The target is a bacterial DUF2241 domain-containing protein.

Target sequence: MNGETDLRALLTGLRPQLNPGRYVFTTIRSAIPSGVDPVATVREPEGLTLVVRQEEADAAGLPYEYVAGWITLRVHSALDAVGLTAAVARELTAVGLSCNVVAGFHHDHLFVPVERAAEAVEVLLRLARRSA

Starting minibinder sequence: DVDDYTVESEGNRAFIYRDGELVFEATANNGEPVTITEEREDNFLLVRITYSDGTAVVFIDDDDHIYVAADPGSDLTWINWDENYQ

A model of the two together, with the target as the first chain:
Amino acid sequence: MNGETDLRALLTGLRPQLNPGRYVFTTIRSAIPSGVDPVATVREPEGLTLVVRQEEADAAGLPYEYVAGWITLRVHSALDAVGLTAAVARELTAVGLSCNVVAGFHHDHLFVPVERAAEAVEVLLRLARRSA
Amino acid sequence: DVDDYTVESEGNRAFIYRDGELVFEATANNGEPVTITEEREDNFLLVRITYSDGTAVVFIDDDDHIYVAADPGSDLTWINWDENYQ
């Protein structure tokens, strides 16, 4: 089966979108504070990891050291994403960008350094054109 | 067709035209001048708008899709006049 052709189609249709706002990773050991609406969570033995808007974390007094921009990959098939995440991560790594991937039910999501978020979108758009 | 696009700047504003019709406009709200660079390839046009507190990328593919990504928190207002997507 022609997996490279399928991956090329997925990359051509990647359509990265930079979501508005600034996002942070933090953790809690109790209930999610009022006024905090996480975009992603991960339960860990040390607590509940939250990905939240920076202003919500600040208002709730939650600590963080990393501020991210949130990119959604709007490609139409999350089930066909095998190889897609690897290709995306490899491209961002090539330009020295960290990338935190969260798989949603519908789309993959990336969190990248906020100060280079527009650059990250550019890198992914160039990848999409190169794959066409 | 990326050859159909022209890019202009004036002070704190940037403009992109397709066949003479305005399709994208940006303003740096702090009033400072913008710097524009263009990269033209066979299948895309990348316009980089740089201003004192940030950068925005306007990426146009050969199917005339316009993608905009501006540094979060930058004081740039923009309008995609070709934005009739559903």

Every structure and outcome here is computed rather than measured.

If F59Y+A69I were the only difference from the starting binder, would predicted binding remain the same? No, it would fall sharply. In the starting design, the binder's F59 rests against target L125 and R129, while its A69 nestles among target L18, A118 and V121. The variant has no reliably predicted position on the target. Isoleucine may crowd a space suited to alanine, and tyrosine adds a hydroxyl beside a greasy contact, but this round cannot separate the two.

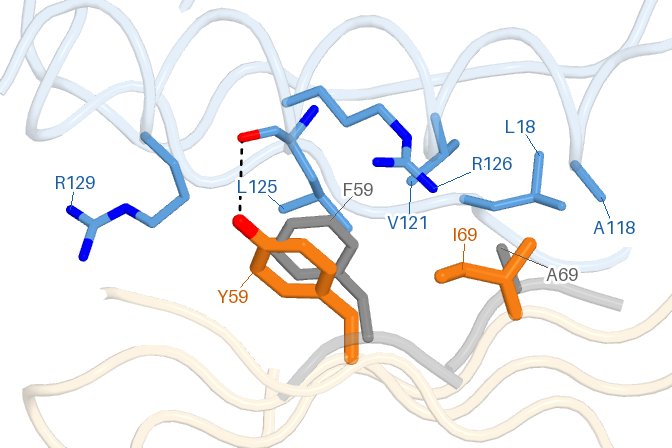
A69I and F59Y near target L18, A118, V121, L125 and R129, with old side chains gray, new ones orange and target residues blue. In every panel, a dashed line is a polar contact in that particular model; the text counts only contacts that most of the models share.

Does N43D+L46V+I66W+A70P make this binder stickier to the target? No, it is predicted to be far less sticky. Before the edits, binder N43 hydrogen-bonds to the backbone of target R129, and binder L46 leans on target E122. The binder's A70 only grazes the target, and its I66 makes no steady contact. The new contacts are uncertain, but valine shortens the reach toward E122, and proline, lacking a backbone NH, may disrupt its strand.

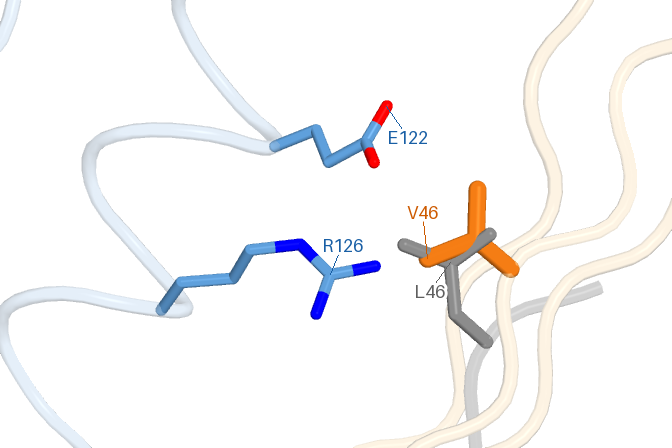
L46V beside target E122 and R126.

Is binding to the target enhanced by the E39W+F44E+F59M+A69K variant? No, predicted binding is greatly diminished. The edits remove the acid that pairs with target R126 and both aromatic rings lying against target R129. They also put a long, charged lysine where alanine meets a hydrophobic patch on the target. Any of these could hurt, and no dependable model of the complex emerges to say which.

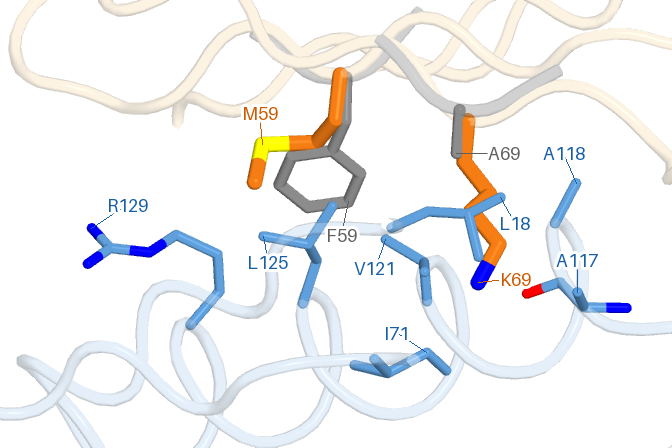
A69K and F59M overlaid on the earlier design's pose, near target L18, A118, V121, L125 and R129.

If N43D+P72A+W81P+N84D were made, would binding to the target suffer? Yes, it is expected to suffer badly, with no clear bound arrangement. The binder's P72 sits in a loop against target L18, V114 and A117, and alanine offers less nonpolar surface and less rigidity. That is a plausible cost, though the edit at binder N43 could also matter, as could those at W81 and N84, loop residues with no lasting target contact.

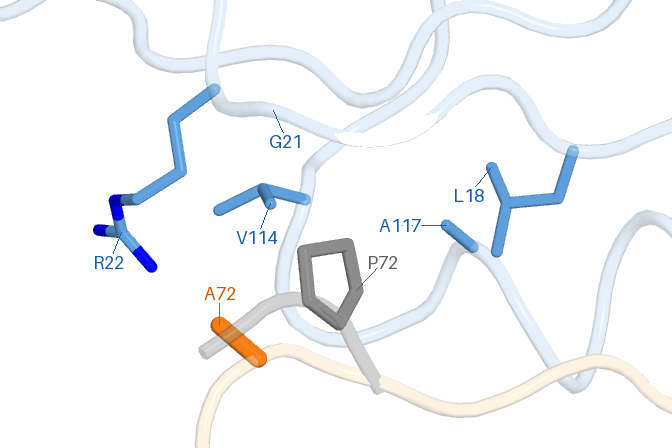
P72A among target L18, G21, R22, V114 and A117.

Suppose someone swapped in F44N+L46Y+F59W+A69R. Would that be an upgrade for binding? No, the prediction is a steep downgrade. All four positions lie on binder strands that face the target. Position 44 loses its ring against target R129, while the other three grow, with arginine bringing a charge to the nonpolar patch around target V121. Crowding is a reasonable guess, although the variant cannot be placed with confidence.

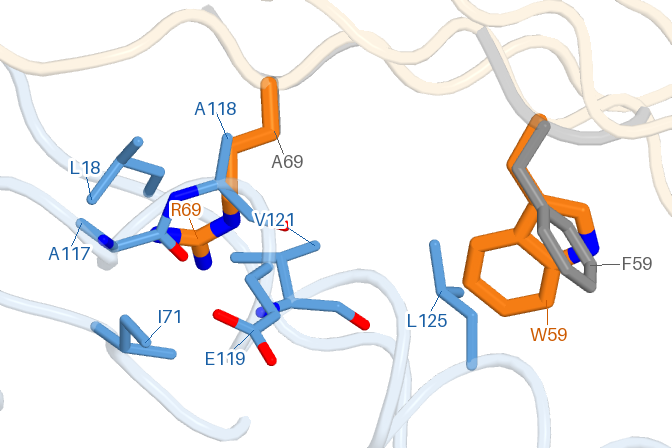
A69R and F59W superimposed on the earlier design's pose, with target L18, A118, V121 and L125.

If E39W+A69Y+A70V+D71I were the only difference from the running best, would binding remain the same? No, computed binding would drop a long way. The binder gives up its salt bridge to target R126, and three consecutive residues near target A118 become bulkier or greasier. Where they end up is unclear, but extra hydrophobic surface generally helps only if there is room for it.

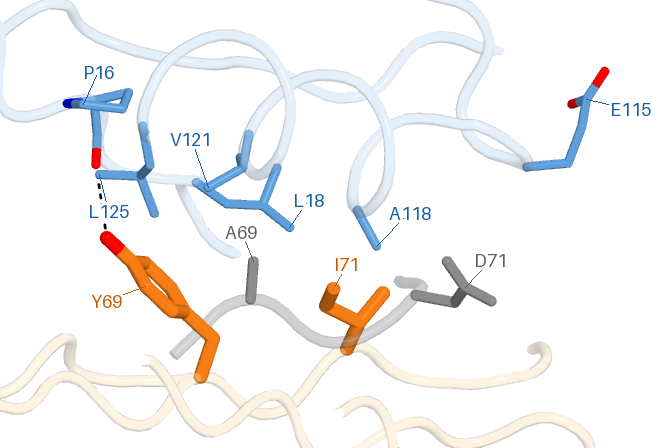
A69Y and D71I near target L18, E115, A118 and V121.

Does L46M+V57A+D61G+A69D make the binder stickier? No, much less sticky in the prediction, which settles on no convincing complex. Aspartate at binder position 69 would face target L18, A118 and V121, none of which can offset a buried charge. Meanwhile, glycine removes the side chain that meets target R129, and V57A trims a light contact with target A118 and E122, so the blame may be shared.

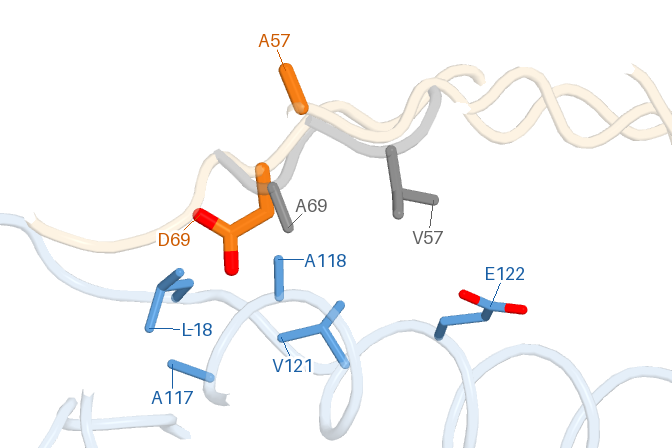
A69D and V57A laid onto the earlier design's pose, beside target L18, A118, V121 and E122.

Is binding enhanced by N43D+Y67R? No, modelled binding is diminished. In its loop, the binder's new D43 has a backbone hydrogen bond to target R129 and adds a salt bridge with it. However, where binder Y67 lies against target L125, arginine only brushes L125 and target R15. The likely reading is that the lost aromatic packing outweighs the new charge pair, though neither edit is tested alone.

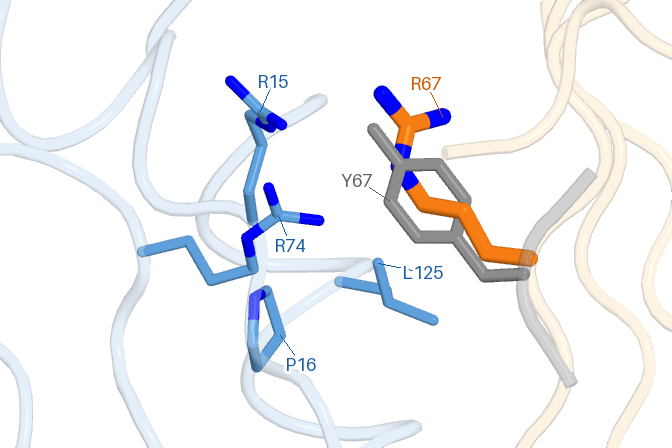
Y67R with target R15, P16, R74 and L125.

If N43T+F59N+D61K+A70L were made, would binding suffer? Yes, heavily, according to the prediction. Binder N43, F59 and D61 all touch target R129 in the running best. Asparagine cannot supply phenylalanine's broad nonpolar face, and lysine puts a positive charge where an acid sits beside that arginine. Both look unfavorable, but there is no trustworthy structure of the variant complex to confirm it.

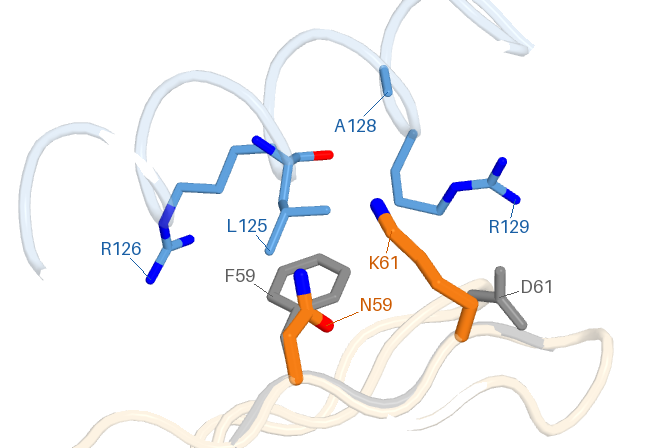
F59N and D61K overlaid on the earlier design's pose, near target L125, R126, A128 and R129.

Suppose N43E+L46S+T55F+D61E were swapped in. Would that be an upgrade? No, a large predicted downgrade, with the binder's placement left in doubt. Serine offers little of the surface that binder L46 lays against target E122, and phenylalanine adds bulk where binder T55 just skims target A118. The two glutamates suit target R129 in charge, but any benefit fails to rescue the set.

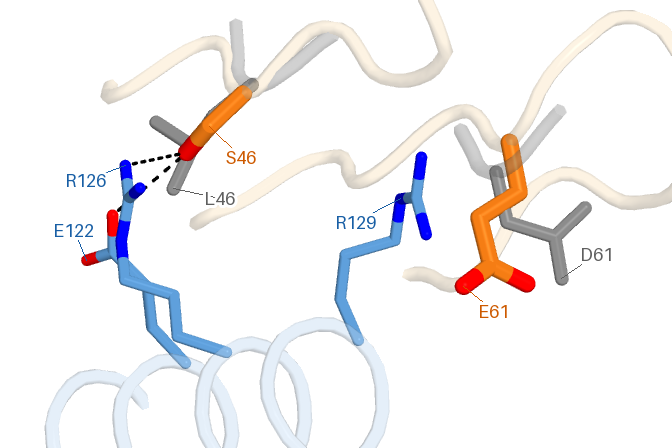
L46S and D61E alongside target E122, R126 and R129.

If R48K+T50R were the only difference from the running best, would binding remain the same? No, it is predicted to increase, and both edits carry forward. Binder R48 forms a salt bridge with target E122 but also sits close to the positive target R126. Lysine keeps the bridge without that close approach, while binder N43 loosens its contact with target R129. Reduced repulsion may help in this setting, but R50, on the same binder strand, could contribute despite making no steady target contact.

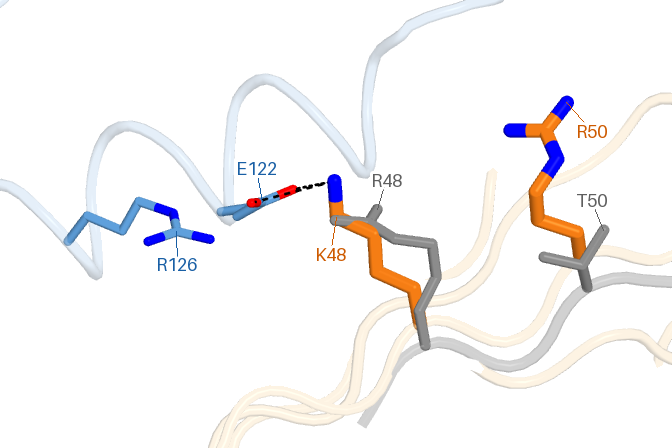
R48K and T50R with target E122 and R126.

Does V7A+K48R make the new running best stickier? No, it is modelled as less sticky. Arginine keeps the bridge to target E122 and again comes near target R126. Elsewhere, binder V57 loses its packing against target A118 and E122, and binder D71 loses its hydrogen bond to the A118 backbone. Binder N43 and Q86 gain contacts with target R129 and R74, respectively, apparently too little to compensate. The arginine need not be the culprit, since V7A, away from the interface, might disturb the binder's fold.

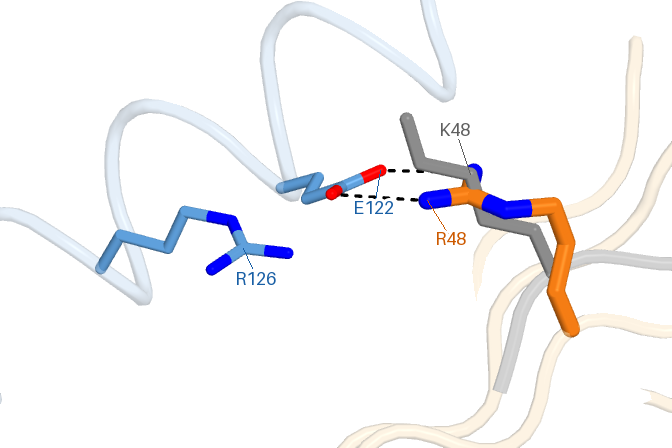
K48R next to target E122 and R126.

Is binding enhanced by the E39L+N43E+K48H+D71L variant? No, it is predicted to be severely diminished, and its contacts cannot be read reliably. Leucine can reproduce neither binder E39's salt bridge to target R126 nor a side-chain hydrogen bond from binder D71 to the backbone of target A118. Histidine, usually neutral, is also a poorer partner than lysine for target E122. Several polar links probably go at once.

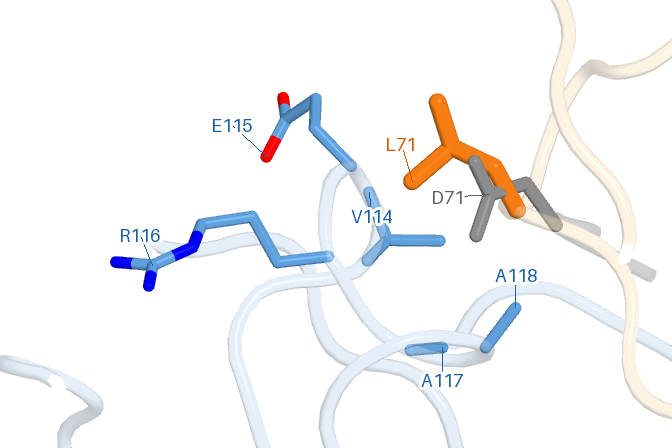
D71L placed on the earlier design's pose, beside target V114 through A118.

If L45Y+K48R+D75N+N80V were made, would binding suffer? No, predicted binding would actually improve, and this becomes the running best. Binder R48 again pairs with target E122 near target R126, so that like-charge approach is evidently tolerable. Binder positions 45, 75 and 80 have no steady target contact before or after. The binder's Q86 gains a backbone hydrogen bond to target R74, but that also appears with V7A+K48R, so the contacts do not fully explain the gain.

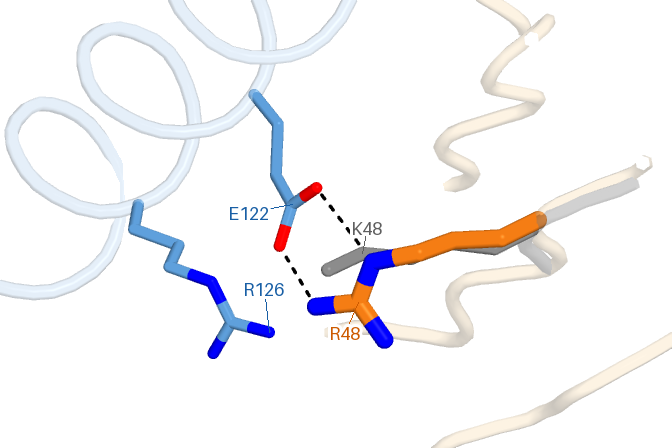
K48R shown with target E122 and R126.

Suppose someone swapped in F44L+P72V. Would that be an upgrade for binding? No, a major downgrade in the computed result. Binder F44 now lies against target R126 and R129, while binder P72 meets target L18, V114 and A117. Both replacements are hydrophobic, yet no well-defined complex is predicted. This suggests that shape matters at one or both sites: a flat ring against the arginines, or a rigid proline in the loop.

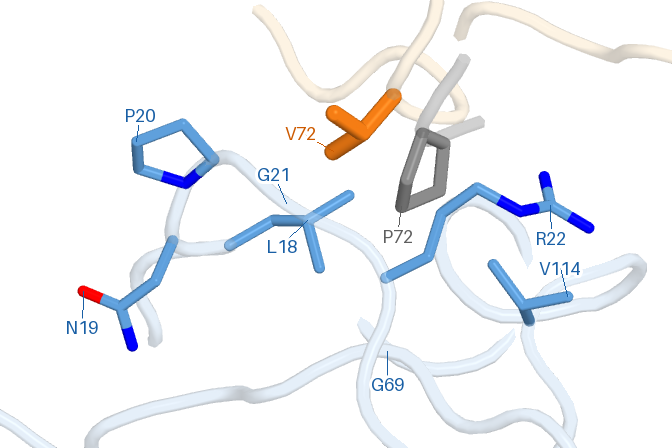
P72V near target L18, G21, R22 and V114.

Does L46D+D61Y+D62E+Q86D make this binder stickier? No, it is expected to be far less sticky. Aspartate at binder position 46 would face the like-charged target E122. Binder D61 and D62 both form salt bridges with target R129 in the running best, and the edits remove one acid and lengthen the other. Q86D also alters the residue that hydrogen-bonds to target R15 and R74. With the new geometry unresolved, each remains a suspect.

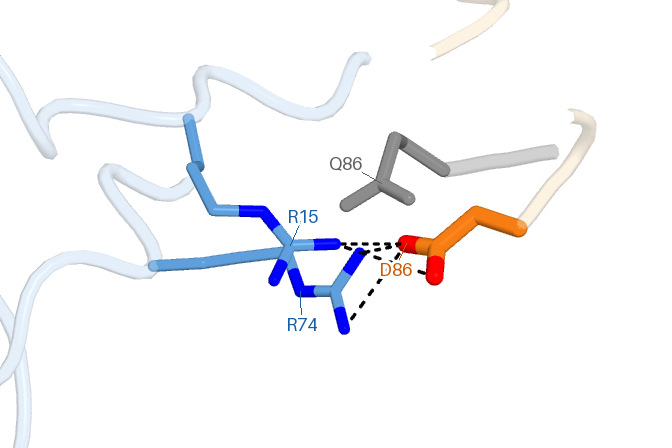
Q86D beside target R15 and R74.

Is binding to the target enhanced by N43E+F59Y? No, predicted binding is sharply diminished. Binder E43 touches target R129 but lacks asparagine's hydrogen bond to its backbone. Binder F59 spans target L125, R126 and R129, whereas tyrosine keeps only L125. The binder's F44 and D61 also stop packing against R129. Together, two modest edits appear to unsettle the whole cluster around that arginine.

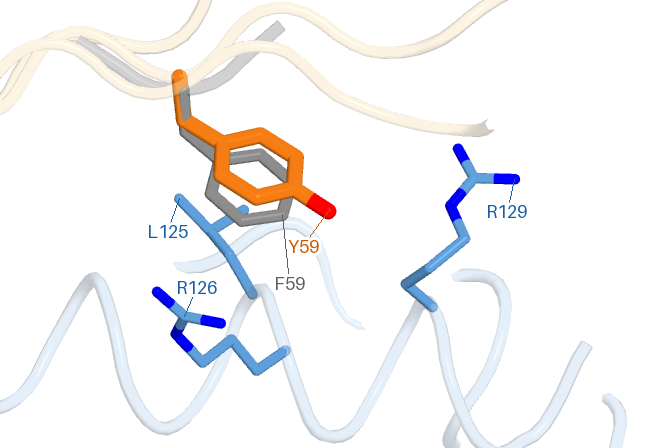
F59Y with target L125, R126 and R129.

The best design overall comes from the L45Y+K48R+D75N+N80V round, and its predicted binding is far better than the start's, with a confidently modelled interface. Because position 48 returns to arginine, the net change is L45Y+T50R+D75N+N80V. None of these residues steadily touches the target, so their effect is presumably indirect.

Final minibinder sequence: DVDDYTVESEGNRAFIYRDGELVFEATANNGEPVTITEEREDNFYLVRIRYSDGTAVVFIDDDDHIYVAADPGSNLTWIVWDENYQ

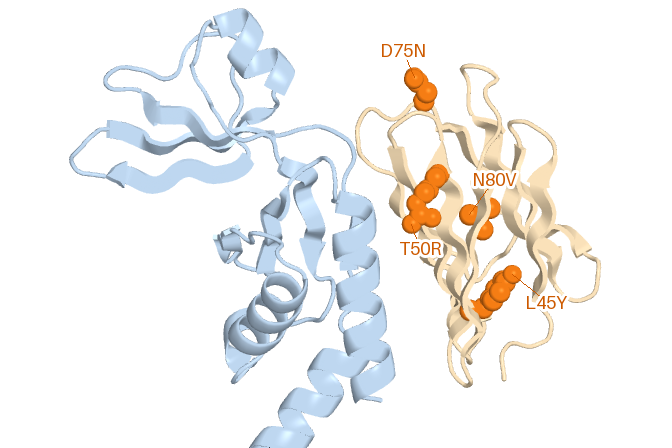
The whole final complex, with the target pale blue, the binder pale orange and side chains that differ from the start as orange spheres.

So what does this target want from a binder? The predictions favor a sheet laid against the target helix running from A117 to R129. At the hydrophobic patch formed by target L18, V114, A117, A118 and V121, they favor a small alanine at binder position 69 and proline at 72. Along the helix, they favor aliphatic side chains at binder L46 and V57, and aromatic ones at F44, F59 and Y67 to cover target L125, R126 and R129.

Around that core, the favored designs match charges: binder E39 with target R126, binder D61 and D62 with target R129, and arginine or lysine at binder position 48 with target E122. Binder N43 and D71 hydrogen-bond to the target backbone at R129 and A118, and binder Q86 reaches target R15 and R74.

The predictions disfavor variants that put bulk or charge at binder position 69, replace the aromatic residues or P72, or strip away salt bridges. Those edits all come in combinations, so each individual warning is an inference. The designs that fare best keep the chemistry of the contact face and vary the residues outside it.